Scientist: An arginine stands out at this site on the DUF5666 domain-containing protein from a Gammaproteobacteria bacterium, sitting on a strand among both acidic and hydrophobic neighbours.

The target is: MECLPRPILTFIGIAALGVATDTSAHHSVAGQYDPSNPVTVEGTIVEVLMRNPHSRIHLDITDDAGDTQTWTLEMDDVEDMAEQGVTSETLLVGDEIVVLGFPARDGSRLLHIESFQRPSDGLEYEDD

The starting nanobody is: EVQLVESGGGLVQAGGSLRLSCVASGIDIEELFLAWYRQPPGNERDWVATIEDKVPVYADSVKGRFTVSRDNAKNTLYLQMNSLEPEDTATYYCWDLDNKIWGQGTLVTVSS

Predicted structure:
């Protein structure tokens, strides 16, 4: 009588019938940006626009191939930023920052801020 | 009522050029965050370019061929499209990212 070795068969063909959930296009933050896909980037500031209801920072980011792309970082309002020491006098063109943010769902080069650090002096910002 | 109206679309041969216009009414474009999008036939709407103040940003597929600009005195956003390819065929839309307003679109057809 021969005992057959147990075959290594993973029967887990759970065909997840993934029905793509169709989110109607609404213009909320979560509708425009993907909070489930945070990214960390390092960039050089090329413009700082302190304005309400959202400040914006334009960053040059150089990828691994040496190509430089400009990204737009959507920030909070001027008062929220100033409470953490971030103003048009403290955040300047030419500064290098490390940004954690959420990219736009539509593939545009937009990030919504979660946090940033300026390594040169340790300036930090964090969106609550 | 705030509106964005695109124009300048048409039929053009590959390698040709077109300039699209987007005229705003009811709002001044001077400090707006503005974009061009396009929707190829049977496909999703794709981002083309963004401009705020003096900083333009382009999708890789159009970089070096397309130039976004605006004329605040005419309340108009422009898209200059050079070296057009058949893959550029789409309905082109302007978009106000701050106020969440789309234009109605203008059709660009690039024939080979």
């Amino acid at each position: 009588m021969e005992c057959l070795p147990r075959p290594i068969l993973t029967f887990i063909g759970i065909a997840a019938l993934g029905v793509a959930t169709d989110t109607s296009a609404h213009h909320s933050v979560a509708g425009q940006y993907d909070p489930s896909n945070p990214v960390t980037v390092e960039g050089t500031i090329v413009e700082v626009l302190m304005r309400n209801p959202h400040s914006r920072i334009h960053l040059d980011i150089t990828d691994d191939a040496g190509d430089t792309q400009t990204w737009t970082l959507e920030m909070d309002d001027v008062e929220d930023m100033a409470e953490q020491g971030v103003t048009s006098e403290t955040l300047l063109v030419g500064d290098e920052i490390v940004v954690l943010g959420f990219p736009a769902r539509d593939g545009s080069r937009l990030l919504h801020i979660e946090s940033f650090q300026r390594p040169s002096d340790g300036l930090e910002y964090e969106d609550d | 009522e705030v509106q964005l109206v695109e124009s300048g679309g048409g039929l053009v041969q590959a390698g040709g050029s077109l300039r699209l216009s987007c005229v705003a009414s009811g709002i001044d474009i001077e400090e707006l965050f503005l974009a061009w999008y396009r929707q190829p036939p049977g496909n999703e709407r794709d981002w083309v370019a963004t401009i705020e103040d003096k900083v333009p940003v382009y999708a890789d597929s159009v970089k070096g061929r397309f130039t976004v600009s605006r004329d605040n005195a005419k309340n108009t956003l422009y898209l200059q499209m050079n070296s057009l390819e058949p893959e550029d065929t789409a309905t082109y839309y302007c978009w106000d990212l701050d106020n969440k307003i789309w234009g109605q679109g203008t059709l660009v057809t690039v024939s080979s």

That arginine is target R56. Numbering is sequential along each chain, not an antibody scheme.

Colleague: All structures and binding outcomes here are computed, not measured. Mutations are in the binder, the residues they touch are the target's, and the baseline is the best design so far.

Scientist: Round one changes V to Y at position 55, D to E at 98 and K to R at 100. In CDR2, V55 rests against E47 and H58. In CDR3, D98 salt-bridges R56 and K100 hydrogen-bonds Q32. Does affinity improve?

Colleague: No, predicted affinity is far poorer, with no reliable pose. All three side chains grow, so crowding is possible.

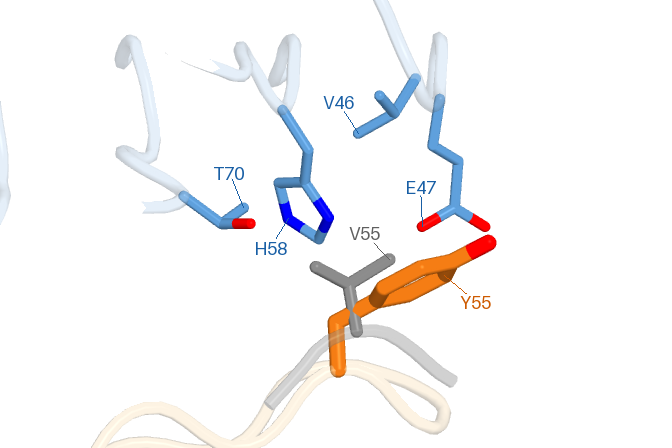
V to Y at 55 near target E47 and H58, with old side chains gray, new ones orange and target residues blue. Throughout, dashed lines are the polar contacts of just the one model drawn; the text counts only contacts that most of the models share.

Scientist: Next, E to Q at position 52 and D to Q at 98. Both acids pair with R56, and CDR2's E52 also reaches R51, L49 and H58. Bad news for binding?

Colleague: Yes, predicted binding suffers badly, and no convincing pose emerges. Glutamine can hydrogen-bond but lacks the charge that probably holds those arginines.

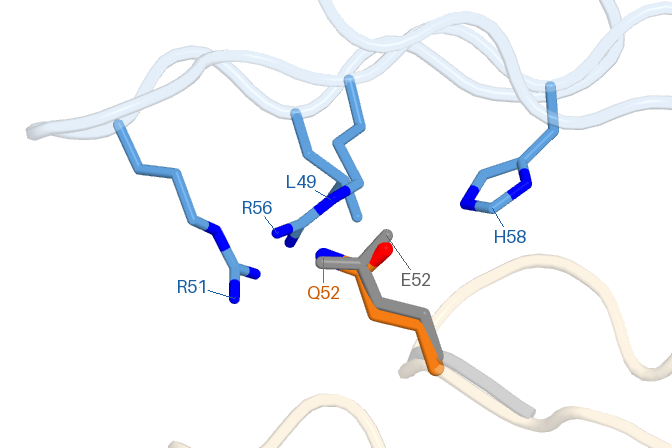
E to Q at 52, overlaid on the earlier pose, near target R51 and R56.

Scientist: Take E to L at position 31, V to T at 55 and D to G at 98. In CDR1, E31's backbone bonds to R51, while the others touch E47, H58 and R56 as before. An improvement?

Colleague: No, a large predicted step backward, without a dependable pose. Losing an acid beside R56 may contribute.

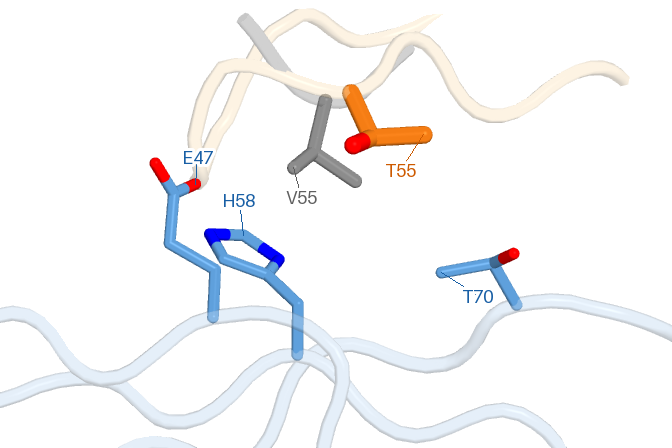
V to T at 55, overlaid on the earlier pose, near target E47 and H58.

Scientist: In CDR2, D to G at position 53 and V to I at 57. D53 lies against L49 and the like-charged E47, and V57 against T70 and R109. How does engagement change?

Colleague: It is predicted to strengthen, making this the baseline. The pose shifts: I57 meets T70 and W71, G53 only grazes the target, and binder K54's backbone bonds to E47. Relieved repulsion, fuller hydrophobic packing or both could explain it.

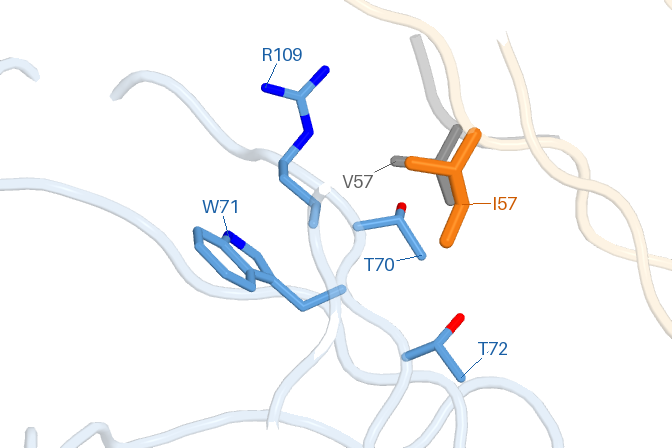
V to I at 57 near target T70, W71 and R109.

Scientist: Now E to R at position 52 and G to A at 53. E52 bridges R51 and R56, and G53 skims E47 and L49. Tighter or looser?

Colleague: Much looser, by prediction, with no settled pose. An arginine facing two arginines probably repels them.

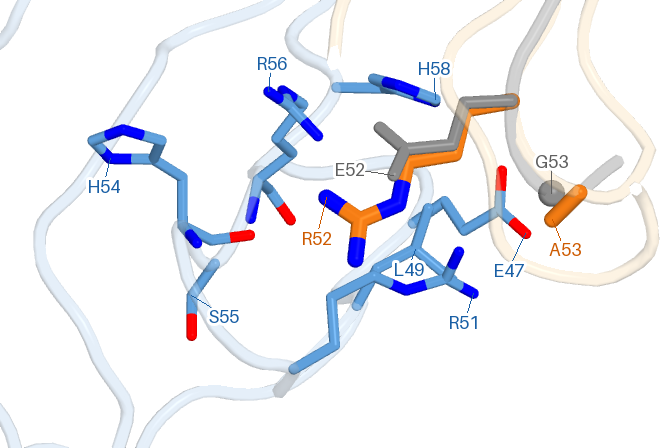
E to R at 52 and G to A at 53, overlaid on the earlier pose, near target E47, R51 and R56.

Scientist: Try E to S at position 30, G to S at 53 and I to T at 57. CDR1's E30 brushes R51, G53 skims E47 and L49, and I57 contacts T70 and W71. Better affinity?

Colleague: No, much poorer predicted affinity. S53 gains a hydrogen bond to E47, but the pose moves, S30 has no steady partner and T57 keeps only T70. Lost hydrophobic packing may outweigh the new bond.

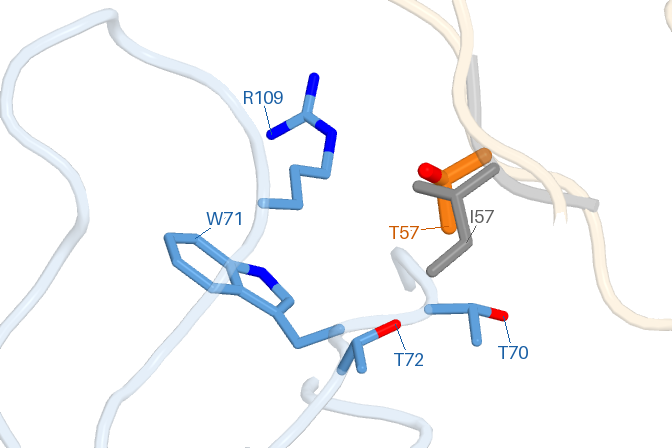
I to T at 57 near target T70 and W71.

Scientist: Then V to D at position 55, which touches E47 and H58, and K to R at 100, which bonds to Q32. Does binding suffer?

Colleague: Yes, heavily, in the prediction. R100 gains a salt bridge to E74, but the pose shifts and D55 holds no stable contact. An acid beside E47 is probably repelled.

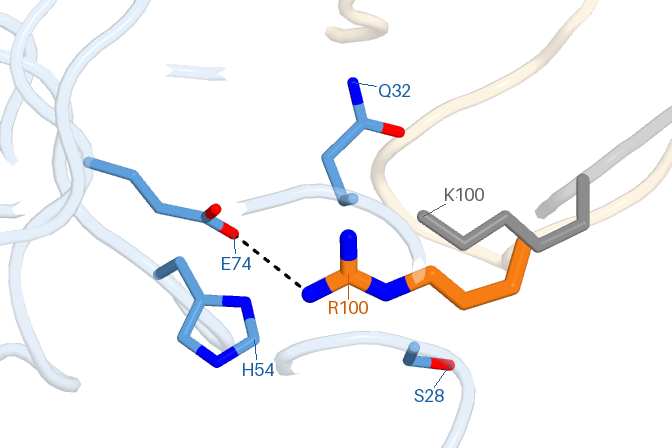
K to R at 100 near target Q32 and E74.

Scientist: Consider F to L at position 33 and K to S at 54. CDR1's F33 lies on R56, T72 and L110, and CDR2's K54 rests on E47, bonded through its backbone. Does this beat the baseline?

Colleague: Yes, a predicted improvement, and it becomes the baseline. L33 keeps only R56, S54 adds a side-chain hydrogen bond to E47, and binder E52 regains its bond to H58. Smaller residues may let the loops settle, though neither is tested alone.

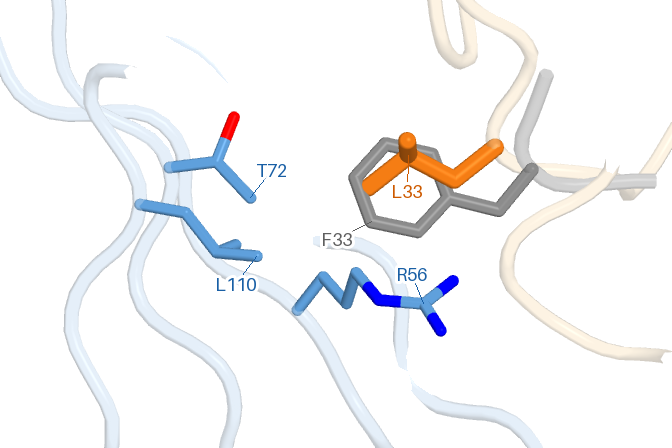
F to L at 33 near target R56, T72 and L110.

Scientist: Next, V to W at position 55, against E47 and H58, and I to V at 57, against T70, W71 and R109. What happens to engagement?

Colleague: It is predicted to weaken sharply, leaving no trustworthy pose. Tryptophan may be too bulky, while valine trims the packing.

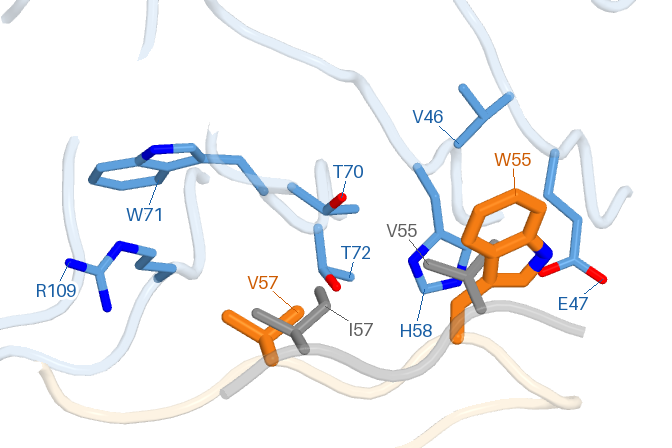
V to W at 55 and I to V at 57 near target E47, H58, T70 and W71.

Scientist: Now L to I at position 32, in CDR1, and G to D at 53. L32 hardly reaches R51, and G53 hardly reaches E47 and L49. Tighter or looser?

Colleague: Far looser, as modelled, with no credible pose. Repulsion from E47 may return, but the starting design accommodates D53, so that is an incomplete explanation.

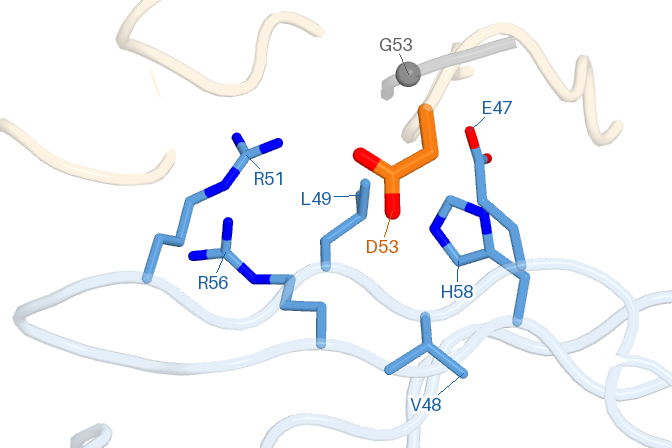
G to D at 53, overlaid on the earlier pose, near target E47 and L49.

Scientist: Take L to P at position 32, E to P at 52 and A to D at 59. L32 grazes R51, E52 bridges R51 and R56, and CDR2's A59 grazes R109. Does affinity rise?

Colleague: No, predicted affinity falls steeply, and the pose is unresolved. The salt-bridging acid is gone, and prolines may distort both loops.

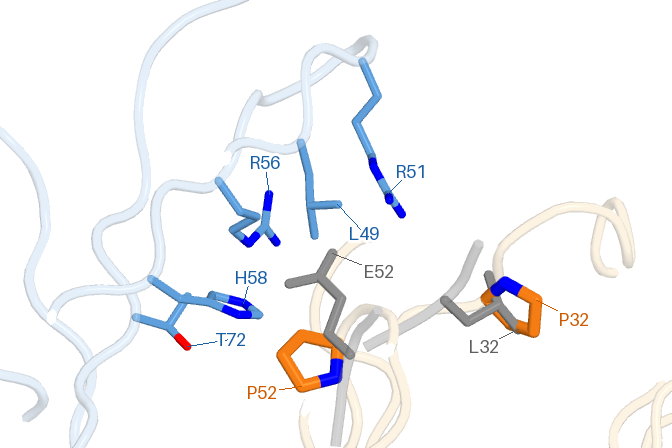
E to P at 52 and L to P at 32 near target R51 and R56.

Scientist: What about L to V at position 33, which leans on R56, and E to D at 52, which pairs with both arginines? Bad news?

Colleague: Yes, predicted binding suffers greatly, with no reliable pose. The charge survives, but both side chains shorten, so reach may matter too.

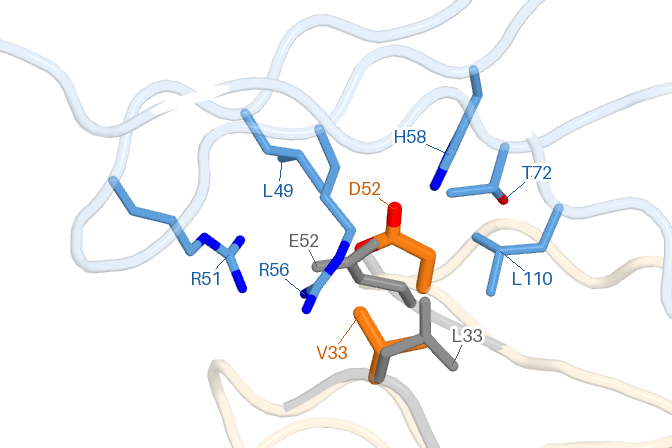
E to D at 52 and L to V at 33, overlaid on the earlier pose, near target R51 and R56.

Scientist: Next, E to D at position 31, L to Y at 97 and K to D at 100. E31 contacts R51, CDR3's L97 skims Q32, R56, E74 and L110, and K100 bonds to Q32. An improvement?

Colleague: Yes, a predicted improvement, carried forward as the baseline. Y97 packs against Q32, E74 and L110 and hydrogen-bonds target Y33 and E74. D31 keeps R51, while D100 has no lasting contact. Tyrosine's ring and hydroxyl plausibly suit this mixed patch, though the three mutations come together.

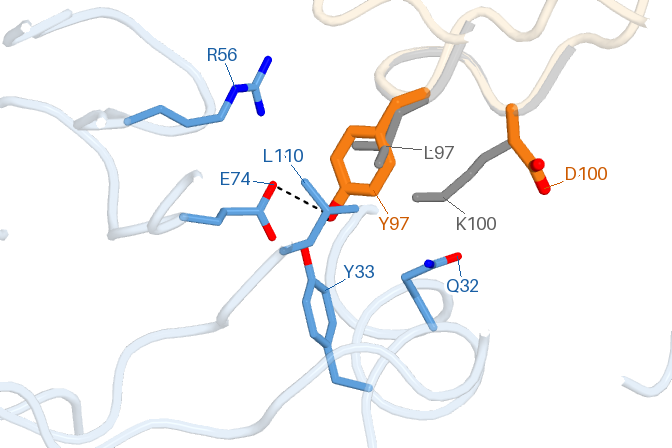
L to Y at 97 and K to D at 100, with the old binder overlaid on the new pose, near target Q32, Y33 and E74.

Scientist: Then D to S at position 31, I to V at 57 and Y to M at 97. D31 contacts R51, I57 touches T70, W71 and R109, and Y97 fills that patch. How does engagement respond?

Colleague: It weakens greatly in the prediction. S31 keeps just its backbone bond, V57 loses W71 and M97 touches only L110. Thinner packing and the missing hydroxyl are likely costs.

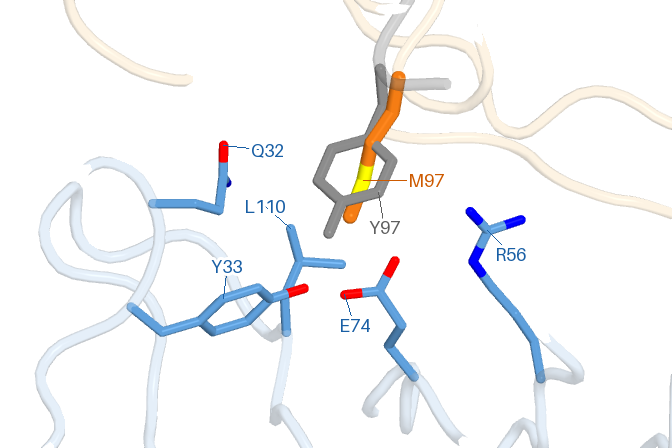
Y to M at 97 near target Y33, E74 and L110.

Scientist: Try S to R at position 54, which bonds to E47, and Y to D at 97, which bonds to target Y33 and E74. Tighter or looser?

Colleague: Predicted to be much looser, although R54 salt-bridges E47 and D97 pairs with R56 and bonds to Q32. D97 also sits near the like-charged E74, and that, with the lost ring, may outweigh the gains.

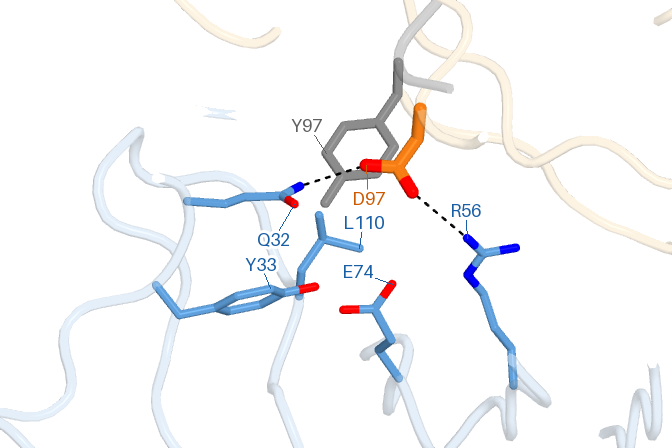
Y to D at 97 near target Q32, R56 and E74.

Scientist: Now D to E at position 31, which contacts R51, and L to Q at 33, which rests on R56. Better affinity?

Colleague: No, far poorer predicted affinity. The pose shifts, E31 keeps only its backbone bond, and Q33 scarcely meets R56, T72 or L110. Earlier baselines tolerate E31, so losing the hydrophobic side chain at 33 seems the likelier cause.

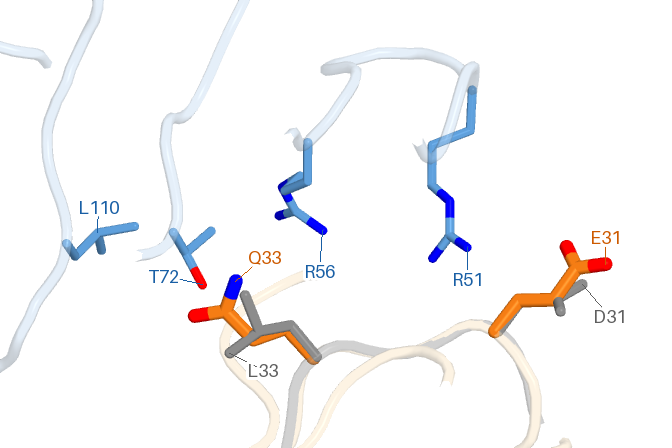
L to Q at 33 and D to E at 31, with the old binder overlaid on the new pose, near target R51 and R56.

Scientist: Which design comes out best?

Colleague: The round thirteen baseline, carrying D31, L33, G53, S54, I57, Y97 and D100. It has a confident modelled interface and is predicted to bind far better than the start.

Its sequence is: EVQLVESGGGLVQAGGSLRLSCVASGIDIEDLLLAWYRQPPGNERDWVATIEGSVPIYADSVKGRFTVSRDNAKNTLYLQMNSLEPEDTATYYCWDYDNDIWGQGTLVTVSS

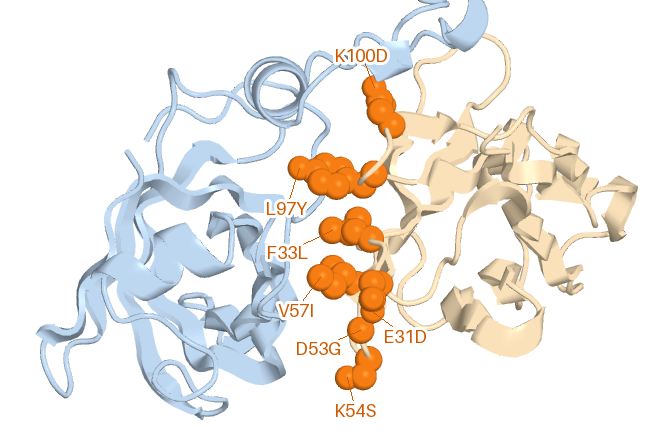
The final complex, with the target pale blue, the binder pale orange and side chains that differ from the start as orange spheres.

Scientist: So what does this target want?

Colleague: The predictions favor acids facing its arginines: binder E52 for R51 and R56, and D98 for R56. They favor moderate hydrophobic residues at 33, 55 and 57, small neutral ones at 53 and 54 near E47, and tyrosine at 97. Binder framework residues Y37, W47 and D60 hold the target's D106 to R109 loop, though no round varies them.

The predictions disfavor acids beside E47, aromatic bulk at 55, and neutralizing, reversing or shortening E52. Because mutations always come in groups, these preferences are inferences, and a new salt bridge does not by itself ensure better predicted binding.